The surface of RecX covered by this nanobody is built from helices and the loops beside them. It offers a hydrophobic patch of leucine, alanine and tryptophan, bordered by charged side chains and exposed backbone. RecX, here from Pseudomonadota, is a regulator of the recombinase RecA.

Target sequence: MKKATNKPTTSLRERALAYLARREYSYQELLHKLSPHAGEEDNLPALLEDFKKRGWLSDTRYTEQIVHARKGRYGSLRVAHELRQHGISDELIGKAVAEMAPNELEAATAVYRKKFPQPPQSREEWAKQARFLQGRGFGFEVIRQVLRGSPEDIE

Starting nanobody: EVQLLESGGGEVQPGGSLRLSCAASGFTISDYFMSWYRQAPGKQREWVSTIIFEDFTSYAESVKGRFTISRDNAKNTLYLQMSSLRAEDTAVYYCAARPLSGESTSSYEYWGQGTLVTVKP

The two are predicted to dock like this:
Amino acid sequence: MKKATNKPTTSLRERALAYLARREYSYQELLHKLSPHAGEEDNLPALLEDFKKRGWLSDTRYTEQIVHARKGRYGSLRVAHELRQHGISDELIGKAVAEMAPNELEAATAVYRKKFPQPPQSREEWAKQARFLQGRGFGFEVIRQVLRGSPEDIE
Amino acid sequence: EVQLLESGGGEVQPGGSLRLSCAASGFTISDYFMSWYRQAPGKQREWVSTIIFEDFTSYAESVKGRFTISRDNAKNTLYLQMSSLRAEDTAVYYCAARPLSGESTSSYEYWGQGTLVTVKP
């Protein structure tokens, strides 16, 4: 219970719960968000390890949420980059990429058809369309399949 | 089958009040972050409020002091009491559920169909 004062002091625990109330966080992201509020007497790693033990903080669930939210709109390379920036382990990133792989071509095809009405008619168009798909995080092999070949195949 | 069913939306004058309800079935709401979100026309969906445990509540800054989230675990129902309503509160309001714990989910969040709140200008 907080002691009676004119304004309650918000604890690190309360701040952490307020973040998690809104969405899933990675360990690293939540650590970063809370660090400015931690005093010298605080043990922020111990707080977050306790949250992990309770299951309230989970890199696994965060990773699954990102994959689900990006699925069908982005390729696995962009998702992998995003996960790495938020401190997700290479092991979890590898599992996420593997989970996305069976649907990658379908996702790239759908994204492509929404953006471009026709296949590339020139090397310049091929390069432009390939850069678009690459920016969405699709790998070269998937891009080749979507664009039905390489720039050398355009006469 | 998991289901979230919102009700209580409608038209109201500025400064008025509405109470939204979200009846949940297929899961126990006390095991979840239970949240309200809203989506105004032409805007992205935004978080409004969340309740967890017995009574830990958190609110978006835009609704603090005007909205109160609550739940009735016996009825498995989430509520949002809205007061001092403004034109910018006009939106479709969605009930959402996210598990408190667990390492994996086949569905990351459950969502209701939404209920429309219109605050006349």
């Amino acid at each position: 219970m907080k002691k009676a004062t004119n304004k309650p002091t918000t604890s690190l625990r309360e701040r952490a719960l307020a973040y998690l109330a809104r969405r899933e966080y990675s360990y690293q992201e939540l650590l970063h968000k809370l660090s400015p509020h931690a005093g010298e007497e605080d043990n922020l790693p111990a707080l977050l390890e306790d949250f992990k033990k309770r299951g309230w903080l989970s890199d696994t669930r965060y990773t699954e949420q990102i994959v689900h939210a990006r699925k069908g709109r982005y390729g696995s390379l962009r998702v992998a980059h995003e996960l790495r920036q938020h401190g997700i382990s290479d092991e979890l990133i590898g599992k996420a990429v593997a989970e996305m792989a069976p649907n990658e071509l379908e996702a790239a095809t759908a994204v492509y058809r929404k953006k471009f009405p026709q296949p590339p008619q020139s090397r310049e168009e091929w390069a432009k369309q390939a850069r678009f798909l690459q920016g969405r995080g699709f790998g070269f092999e998937v891009i080749r399949q979507v664009l039905r070949g390489s720039p050398e195949d355009i006469e | 089958e998991v289901q979230l069913l919102e009700s209580g939306g409608g038209e109201v004058q500025p400064g008025g009040s509405l109470r939204l309800s979200c009846a949940a079935s297929g899961f126990t709401i006390s095991d979840y972050f239970m949240s309200w979100y809203r989506q105004a026309p032409g805007k992205q969906r935004e978080w409004v409020s969340t309740i967890i445990f017995e009574d830990f509540t958190s609110y978006a800054e835009s609704v603090k002091g005007r909205f109160t989230i609550s739940r009735d675990n016996a009825k498995n129902t989430l509520y949002l009491q809205m007061s001092s309503l403004r034109a910018e509160d006009t939106a479709v309001y969605y009930c959402a559920a996210r598990p408190l714990s667990g390492e994996s989910t086949s569905s990351y969040e459950y969502w209701g169909q939404g209920t429309l709140v219109t605050v006349k200008p």

None of these binders has been made or assayed, and all structures and binding effects are computed. Residues are numbered sequentially along each chain, without an antibody numbering scheme. Each step modifies the current lead, the best design so far.

Step 1 is Phe33Tyr in CDR1, and the prediction is, in short, much worse. The binder's Phe33 rests against target Leu20 and Ala21. With the added hydroxyl, no reliable complex emerges, so contacts cannot explain the loss. The starting design remains the lead.

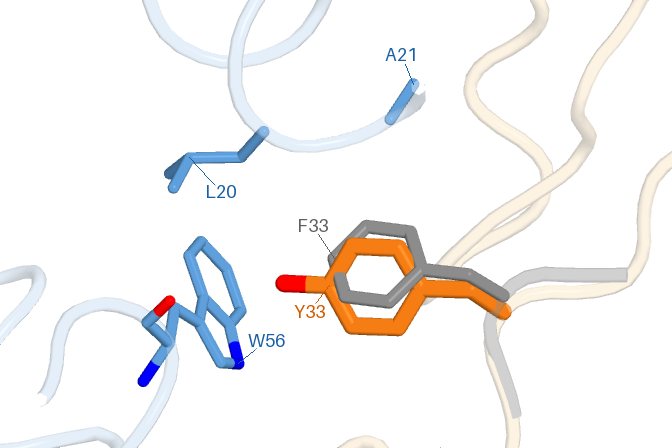
Phe33Tyr near target Leu20, Ala21 and Trp56, with the old side chain gray, the new one orange and target residues blue. Here and below, any dashes link polar atoms that lie close in one sampled model; a bond that most other predictions lack is treated as absent in the text.

Step 2 combines Phe33Tyr, Phe53Ala and Gly102Pro, which our calculations indicate strongly disfavor complex formation. Phe53 in CDR2 gives up a ring that lies against target Leu17 and Trp56. Gly102 in CDR3, whose backbone hydrogen-bonds to target Arg61, becomes a rigid proline. The placement is again uncertain, and the set is dropped.

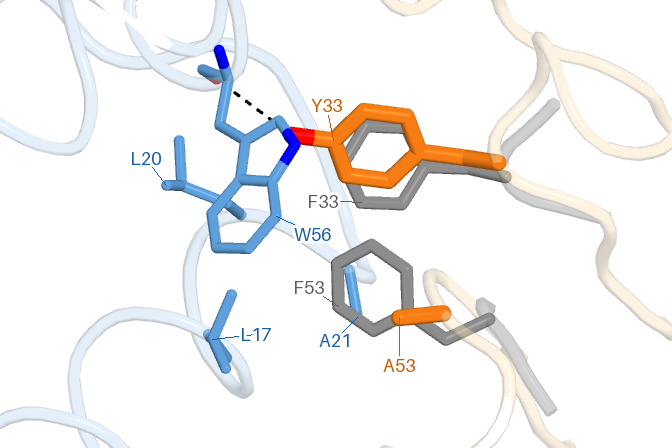
Phe33Tyr and Phe53Ala near target Leu17, Leu20, Ala21 and Trp56.

Carrying Gly102Asp in step 3, the binder is predicted to bind worse than the current lead. The aspartate forms a salt bridge with target Arg61 and a hydrogen bond to target Ser58. However, the backbone bond to Arg61 disappears, and binder Ser101 leaves target Gly55. The new polar contacts apparently do not repay the disturbance to the loop.

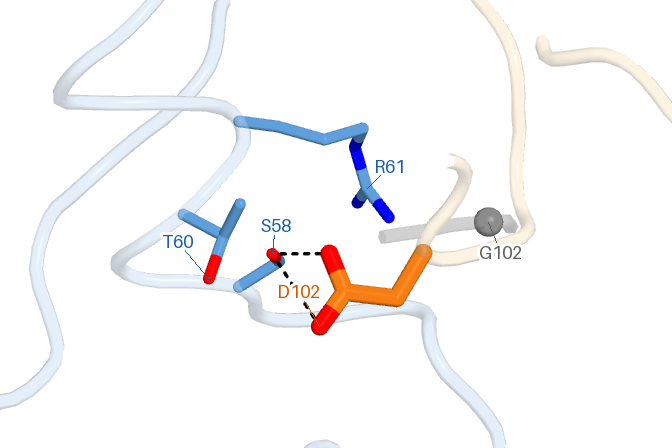
Gly102Asp near target Ser58, Thr60 and Arg61.

Step 4 joins Phe33Tyr, Leu100Ala and Gly102Pro, and the prediction, in a word, is better. Tyr33 stays against target Leu20 and hydrogen-bonds to the backbone of target Trp56. In CDR3, Ala100 only grazes RecX, as the leucine did, while Pro102 settles on target Arg54 and Gly55. Binder Ser101 loses its packing on Gly55, but Ser107 gains hydrogen bonds to target Glu64 and Gln65. A reshaped CDR3 may accommodate the tyrosine that fared poorly alone, though no single change can take the credit. All three are carried forward.

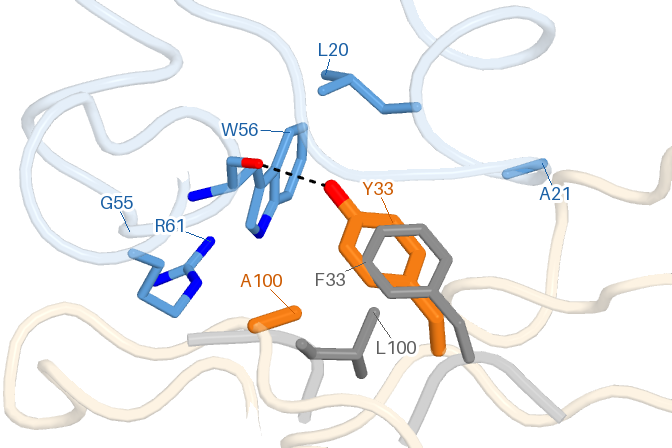
Phe33Tyr and Leu100Ala near target Leu20, Ala21, Gly55, Trp56 and Arg61.

In step 5, Phe56His, Ala100Ile and Thr105Glu are calculated to weigh heavily against complex formation. In the lead, Phe56 of CDR2 covers target Glu14, Leu17 and Ala18, and Thr105 of CDR3 meets target Thr60. The variant adds polarity, bulk and charge at once and has no dependable pose, so the cause is unresolved.

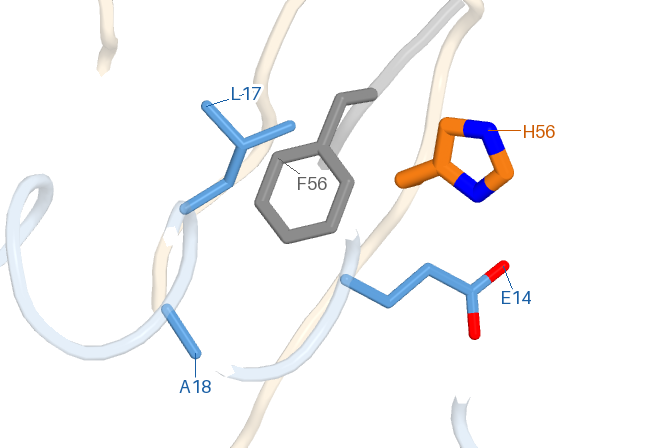
Phe56His near target Glu14, Leu17 and Ala18.

With Ser58Tyr and Ser101Asn in step 6, the binder is expected to bind far worse than the current lead. Tyr58 in CDR2 reaches target Leu17, Ala18 and Ala21, where serine made little contact. Yet Asn101 lacks its predecessor's backbone bond to target Arg61, binder Phe56 leaves target Glu14, and Ser107 loses bonds to target Glu64 and Gln65. Added packing in one place can accompany losses across an interface.

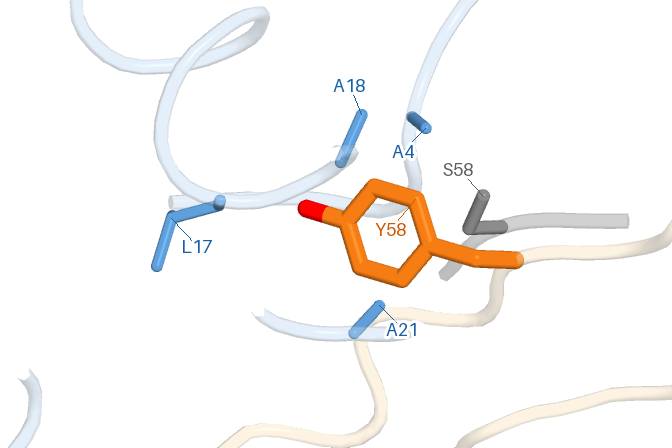
Ser58Tyr near target Leu17, Ala18 and Ala21.

Step 7 pairs Ser107Tyr with Tyr108Gln in CDR3, and the computed verdict is simply better. Tyr107 keeps the backbone bond to target Glu64 and, despite losing the serine's other hydrogen bonds, spreads over target Glu24, Arg61, Glu64 and Gln65. Its ring plausibly suits the aliphatic stems of these polar side chains. Binder position 108 goes from marginal contact to no consistent contact. Both changes enter the lead, with their shares of the gain unknown.

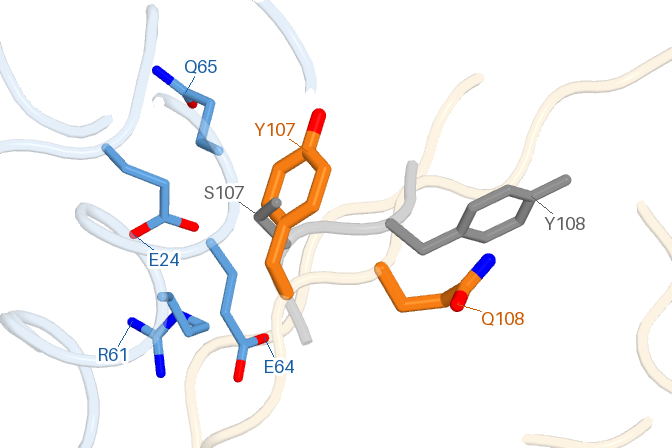
Ser107Tyr and Tyr108Gln near target Glu24, Arg61, Glu64 and Gln65.

For step 8, our calculations indicate that Phe56His with Ser101Glu strongly disfavors the complex. His56 retains target Leu17 but loses Glu14 and Ala18, and binder Tyr33 comes away from target Leu20. In CDR3, Glu101 gains a backbone bond to target Arg61 as Ser104 loses one. Both variants containing His56 fare badly, suggesting that a smaller, more polar ring covers this helix poorly, although neither isolates it.

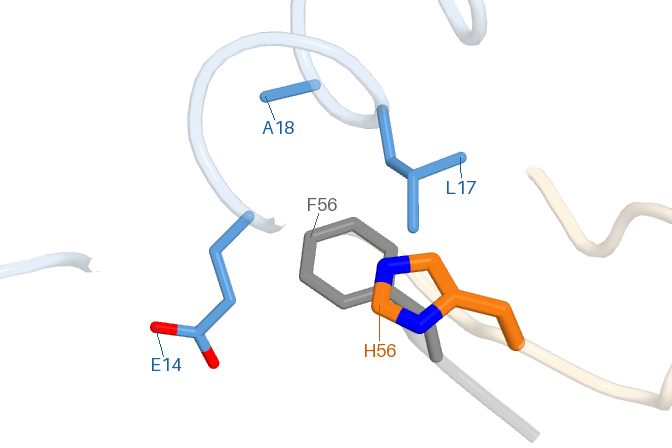
Phe56His beside target Glu14, Leu17 and Ala18.

Carrying Ile52Met and Arg98Met in step 9, the binder is predicted to bind much worse than the current lead. Ile52 in CDR2 touches target Leu17. Arg98 in CDR3 hydrogen-bonds to the backbone of target Leu20 and Ala21 and forms a salt bridge with Glu24. A methionine side chain can do neither, which is a likely cause, but the changes come together and the variant cannot be placed reliably.

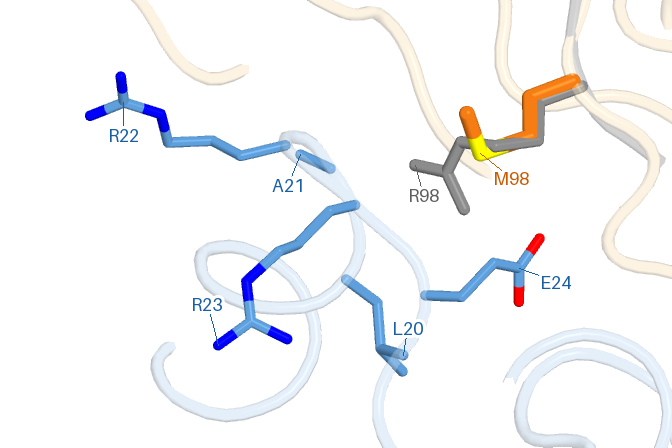
Arg98Met, laid onto the earlier design's pose, near target Leu20, Ala21, Arg22, Arg23 and Glu24.

Step 10 is Phe53Ala alone, and one word sums up the prediction: better. Ala53 still contacts target Trp56, the ring's only packing partner by this stage, while binder Arg98 loses its bond to target Ala21. These contacts do not explain the gain. The change is kept, so the lead now contains every change from step 2, a reminder that effects depend on the surrounding sequence.

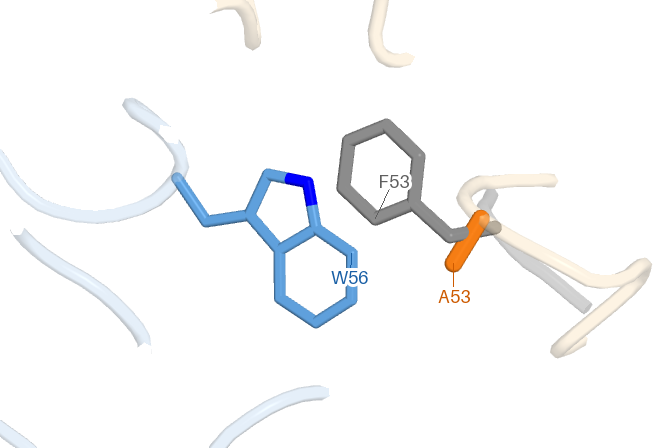
Phe53Ala beside target Trp56.

In step 11, Tyr33Ile, Pro102Ser and Tyr107Val are calculated to hinder complex formation severely. Ile33 makes no lasting contact, Ser102 only brushes the region around target Arg54, and Val107 loses target Gln65 and the backbone bond to Glu64. New contacts from binder Ile52 and Pro99 seem too little to compensate.

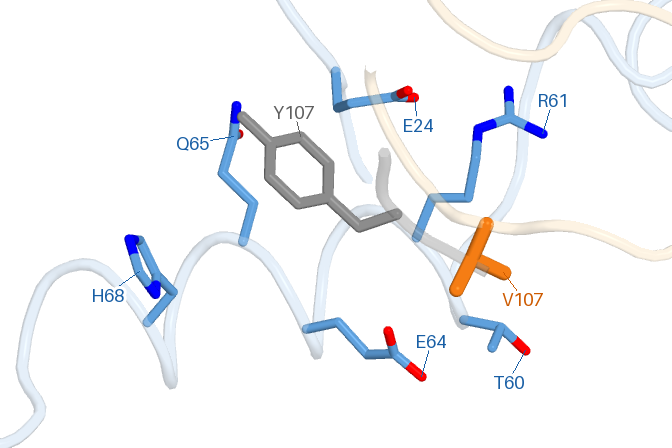
Tyr107Val near target Arg61, Glu64 and Gln65.

With Ala100Phe, Pro102Glu and Tyr107Glu in step 12, the binder is expected to bind far worse than the current lead. The changes remove the proline resting on target Arg54 and replace the ring beside target Glu64 with a like charge. Repulsion or crowding may contribute, but there is no trustworthy pose to confirm either.

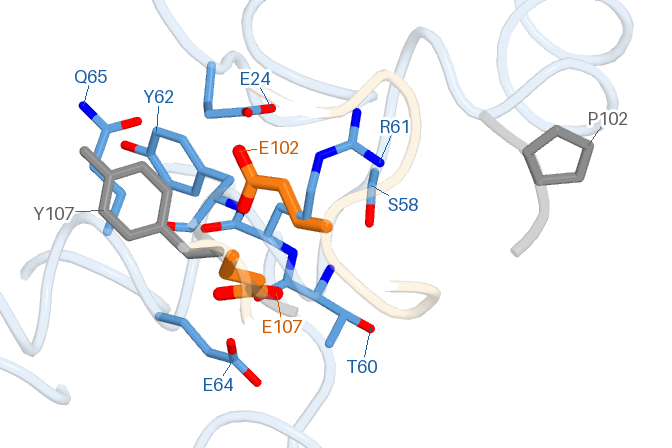
Pro102Glu and Tyr107Glu, laid onto the earlier design's pose, near target Ser58, Arg61, Glu64 and Gln65.

Step 13 is Tyr107Arg, for which the prediction, in a word, is worse. Arg107 keeps the backbone bond to target Glu64 and adds a hydrogen bond to His68, but no longer lies against target Arg61. The ring's packing appears to be worth more than the new bond.

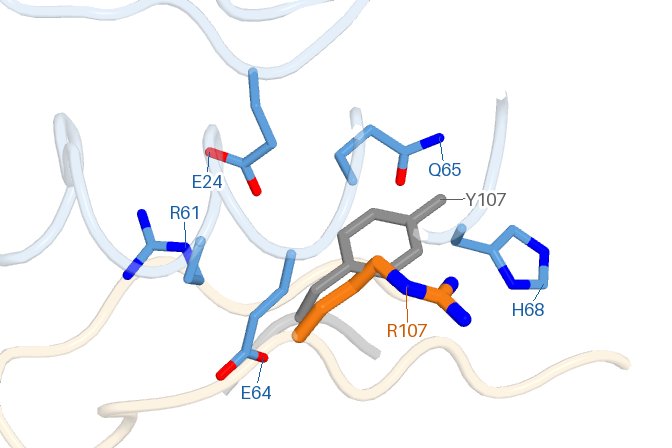
Tyr107Arg near target Arg61, Glu64, Gln65 and His68.

In step 14, our calculations indicate that Tyr33Trp disfavors complex formation. The larger ring adds target Leu17 and Ala21 to its contacts with Leu20 and Trp56, but forfeits the hydrogen bond to the Trp56 backbone. In this lead, a well-placed hydroxyl seems to matter more than extra hydrophobic surface.

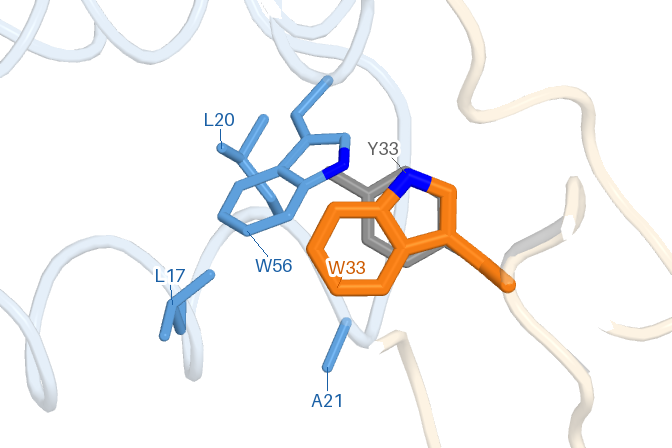
Tyr33Trp near target Leu17, Leu20, Ala21 and Trp56.

Carrying Phe56Tyr and Ser104Lys in step 15, the binder is predicted to bind about as well as the current lead. Tyr56 still lies on target Glu14 and Leu17 and hydrogen-bonds to the backbone of Glu14 and Ala18. Lys104 preserves the bond to target Arg61, which uses the binder's backbone and may therefore tolerate a different side chain. Neither change is adopted.

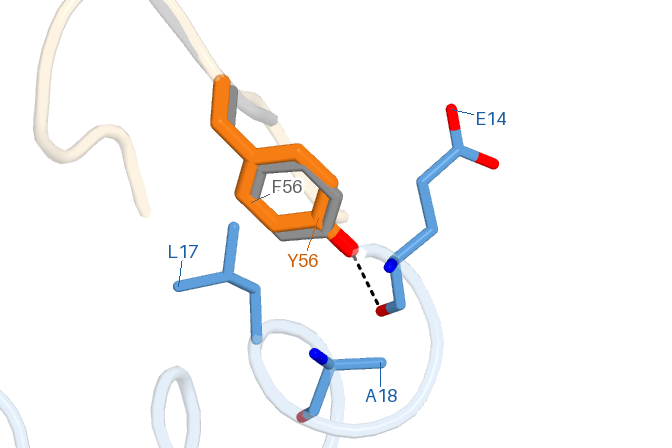
Phe56Tyr near target Glu14, Leu17 and Ala18.

Step 16 is Tyr107Lys, and the computed verdict is worse. Lys107 scarcely reaches target Arg61 and Glu64, and the backbone bond to Arg61 shifts from binder Ser104 to Pro99. A flexible cation seems a poor substitute for a broad ring, and the lead stands.

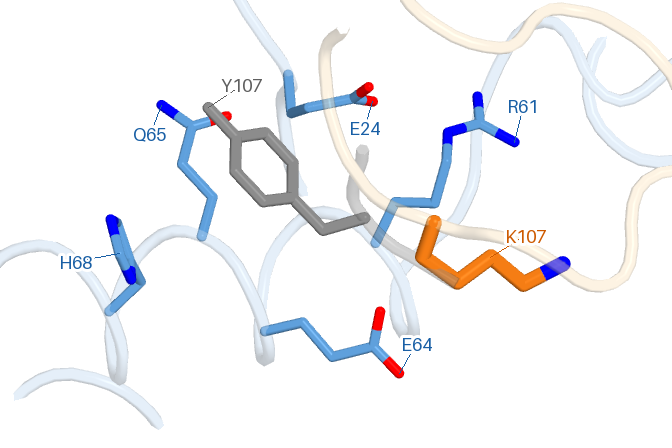
Tyr107Lys near target Arg61, Glu64 and Gln65.

The best design overall is the lead from step 10, predicted to be far better than the start and modelled with a confident interface. It carries Phe33Tyr, Phe53Ala, Leu100Ala, Gly102Pro, Ser107Tyr and Tyr108Gln.

Final sequence: EVQLLESGGGEVQPGGSLRLSCAASGFTISDYYMSWYRQAPGKQREWVSTIIAEDFTSYAESVKGRFTISRDNAKNTLYLQMSSLRAEDTAVYYCAARPASPESTSYQEYWGQGTLVTVKP

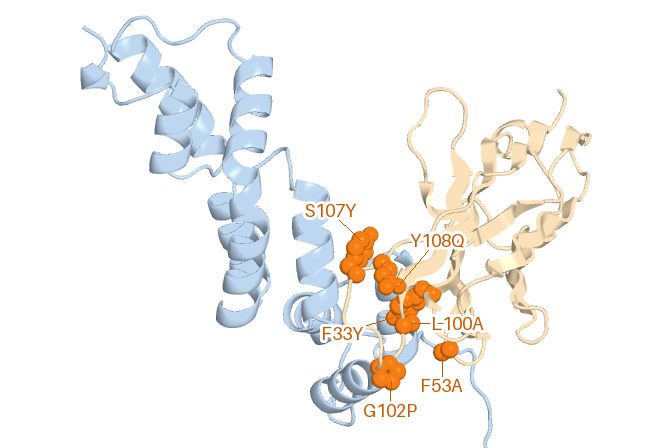
The whole final complex, with the target pale blue, the binder pale orange and the side chains that differ from the start as orange spheres.

Against this surface, the predictions favor aromatic packing supported by backbone hydrogen bonds. Binder position 56 suits phenylalanine, or probably tyrosine, over target Glu14, Leu17 and Ala18. Position 33 suits a tyrosine bonded to the backbone of target Trp56, though that advantage appears only alongside binder Ala100 and Pro102. Arg98 ties the binder to target Leu20 and Glu24, and Tyr107 covers target Arg61, Glu64 and Gln65. Binder Trp47 and Thr50, never varied, hold target Arg22 and Ala21, and alanine is preferred at binder position 53 once the other changes are present.

The predictions disfavor tryptophan at binder position 33, aspartate at 102 and charged residues at 107. On the less direct evidence of combined changes, they also discourage histidine at 56, tyrosine at 58 and the loss of Arg98. Throughout, a new contact tends to count for little when established ones are lost with it.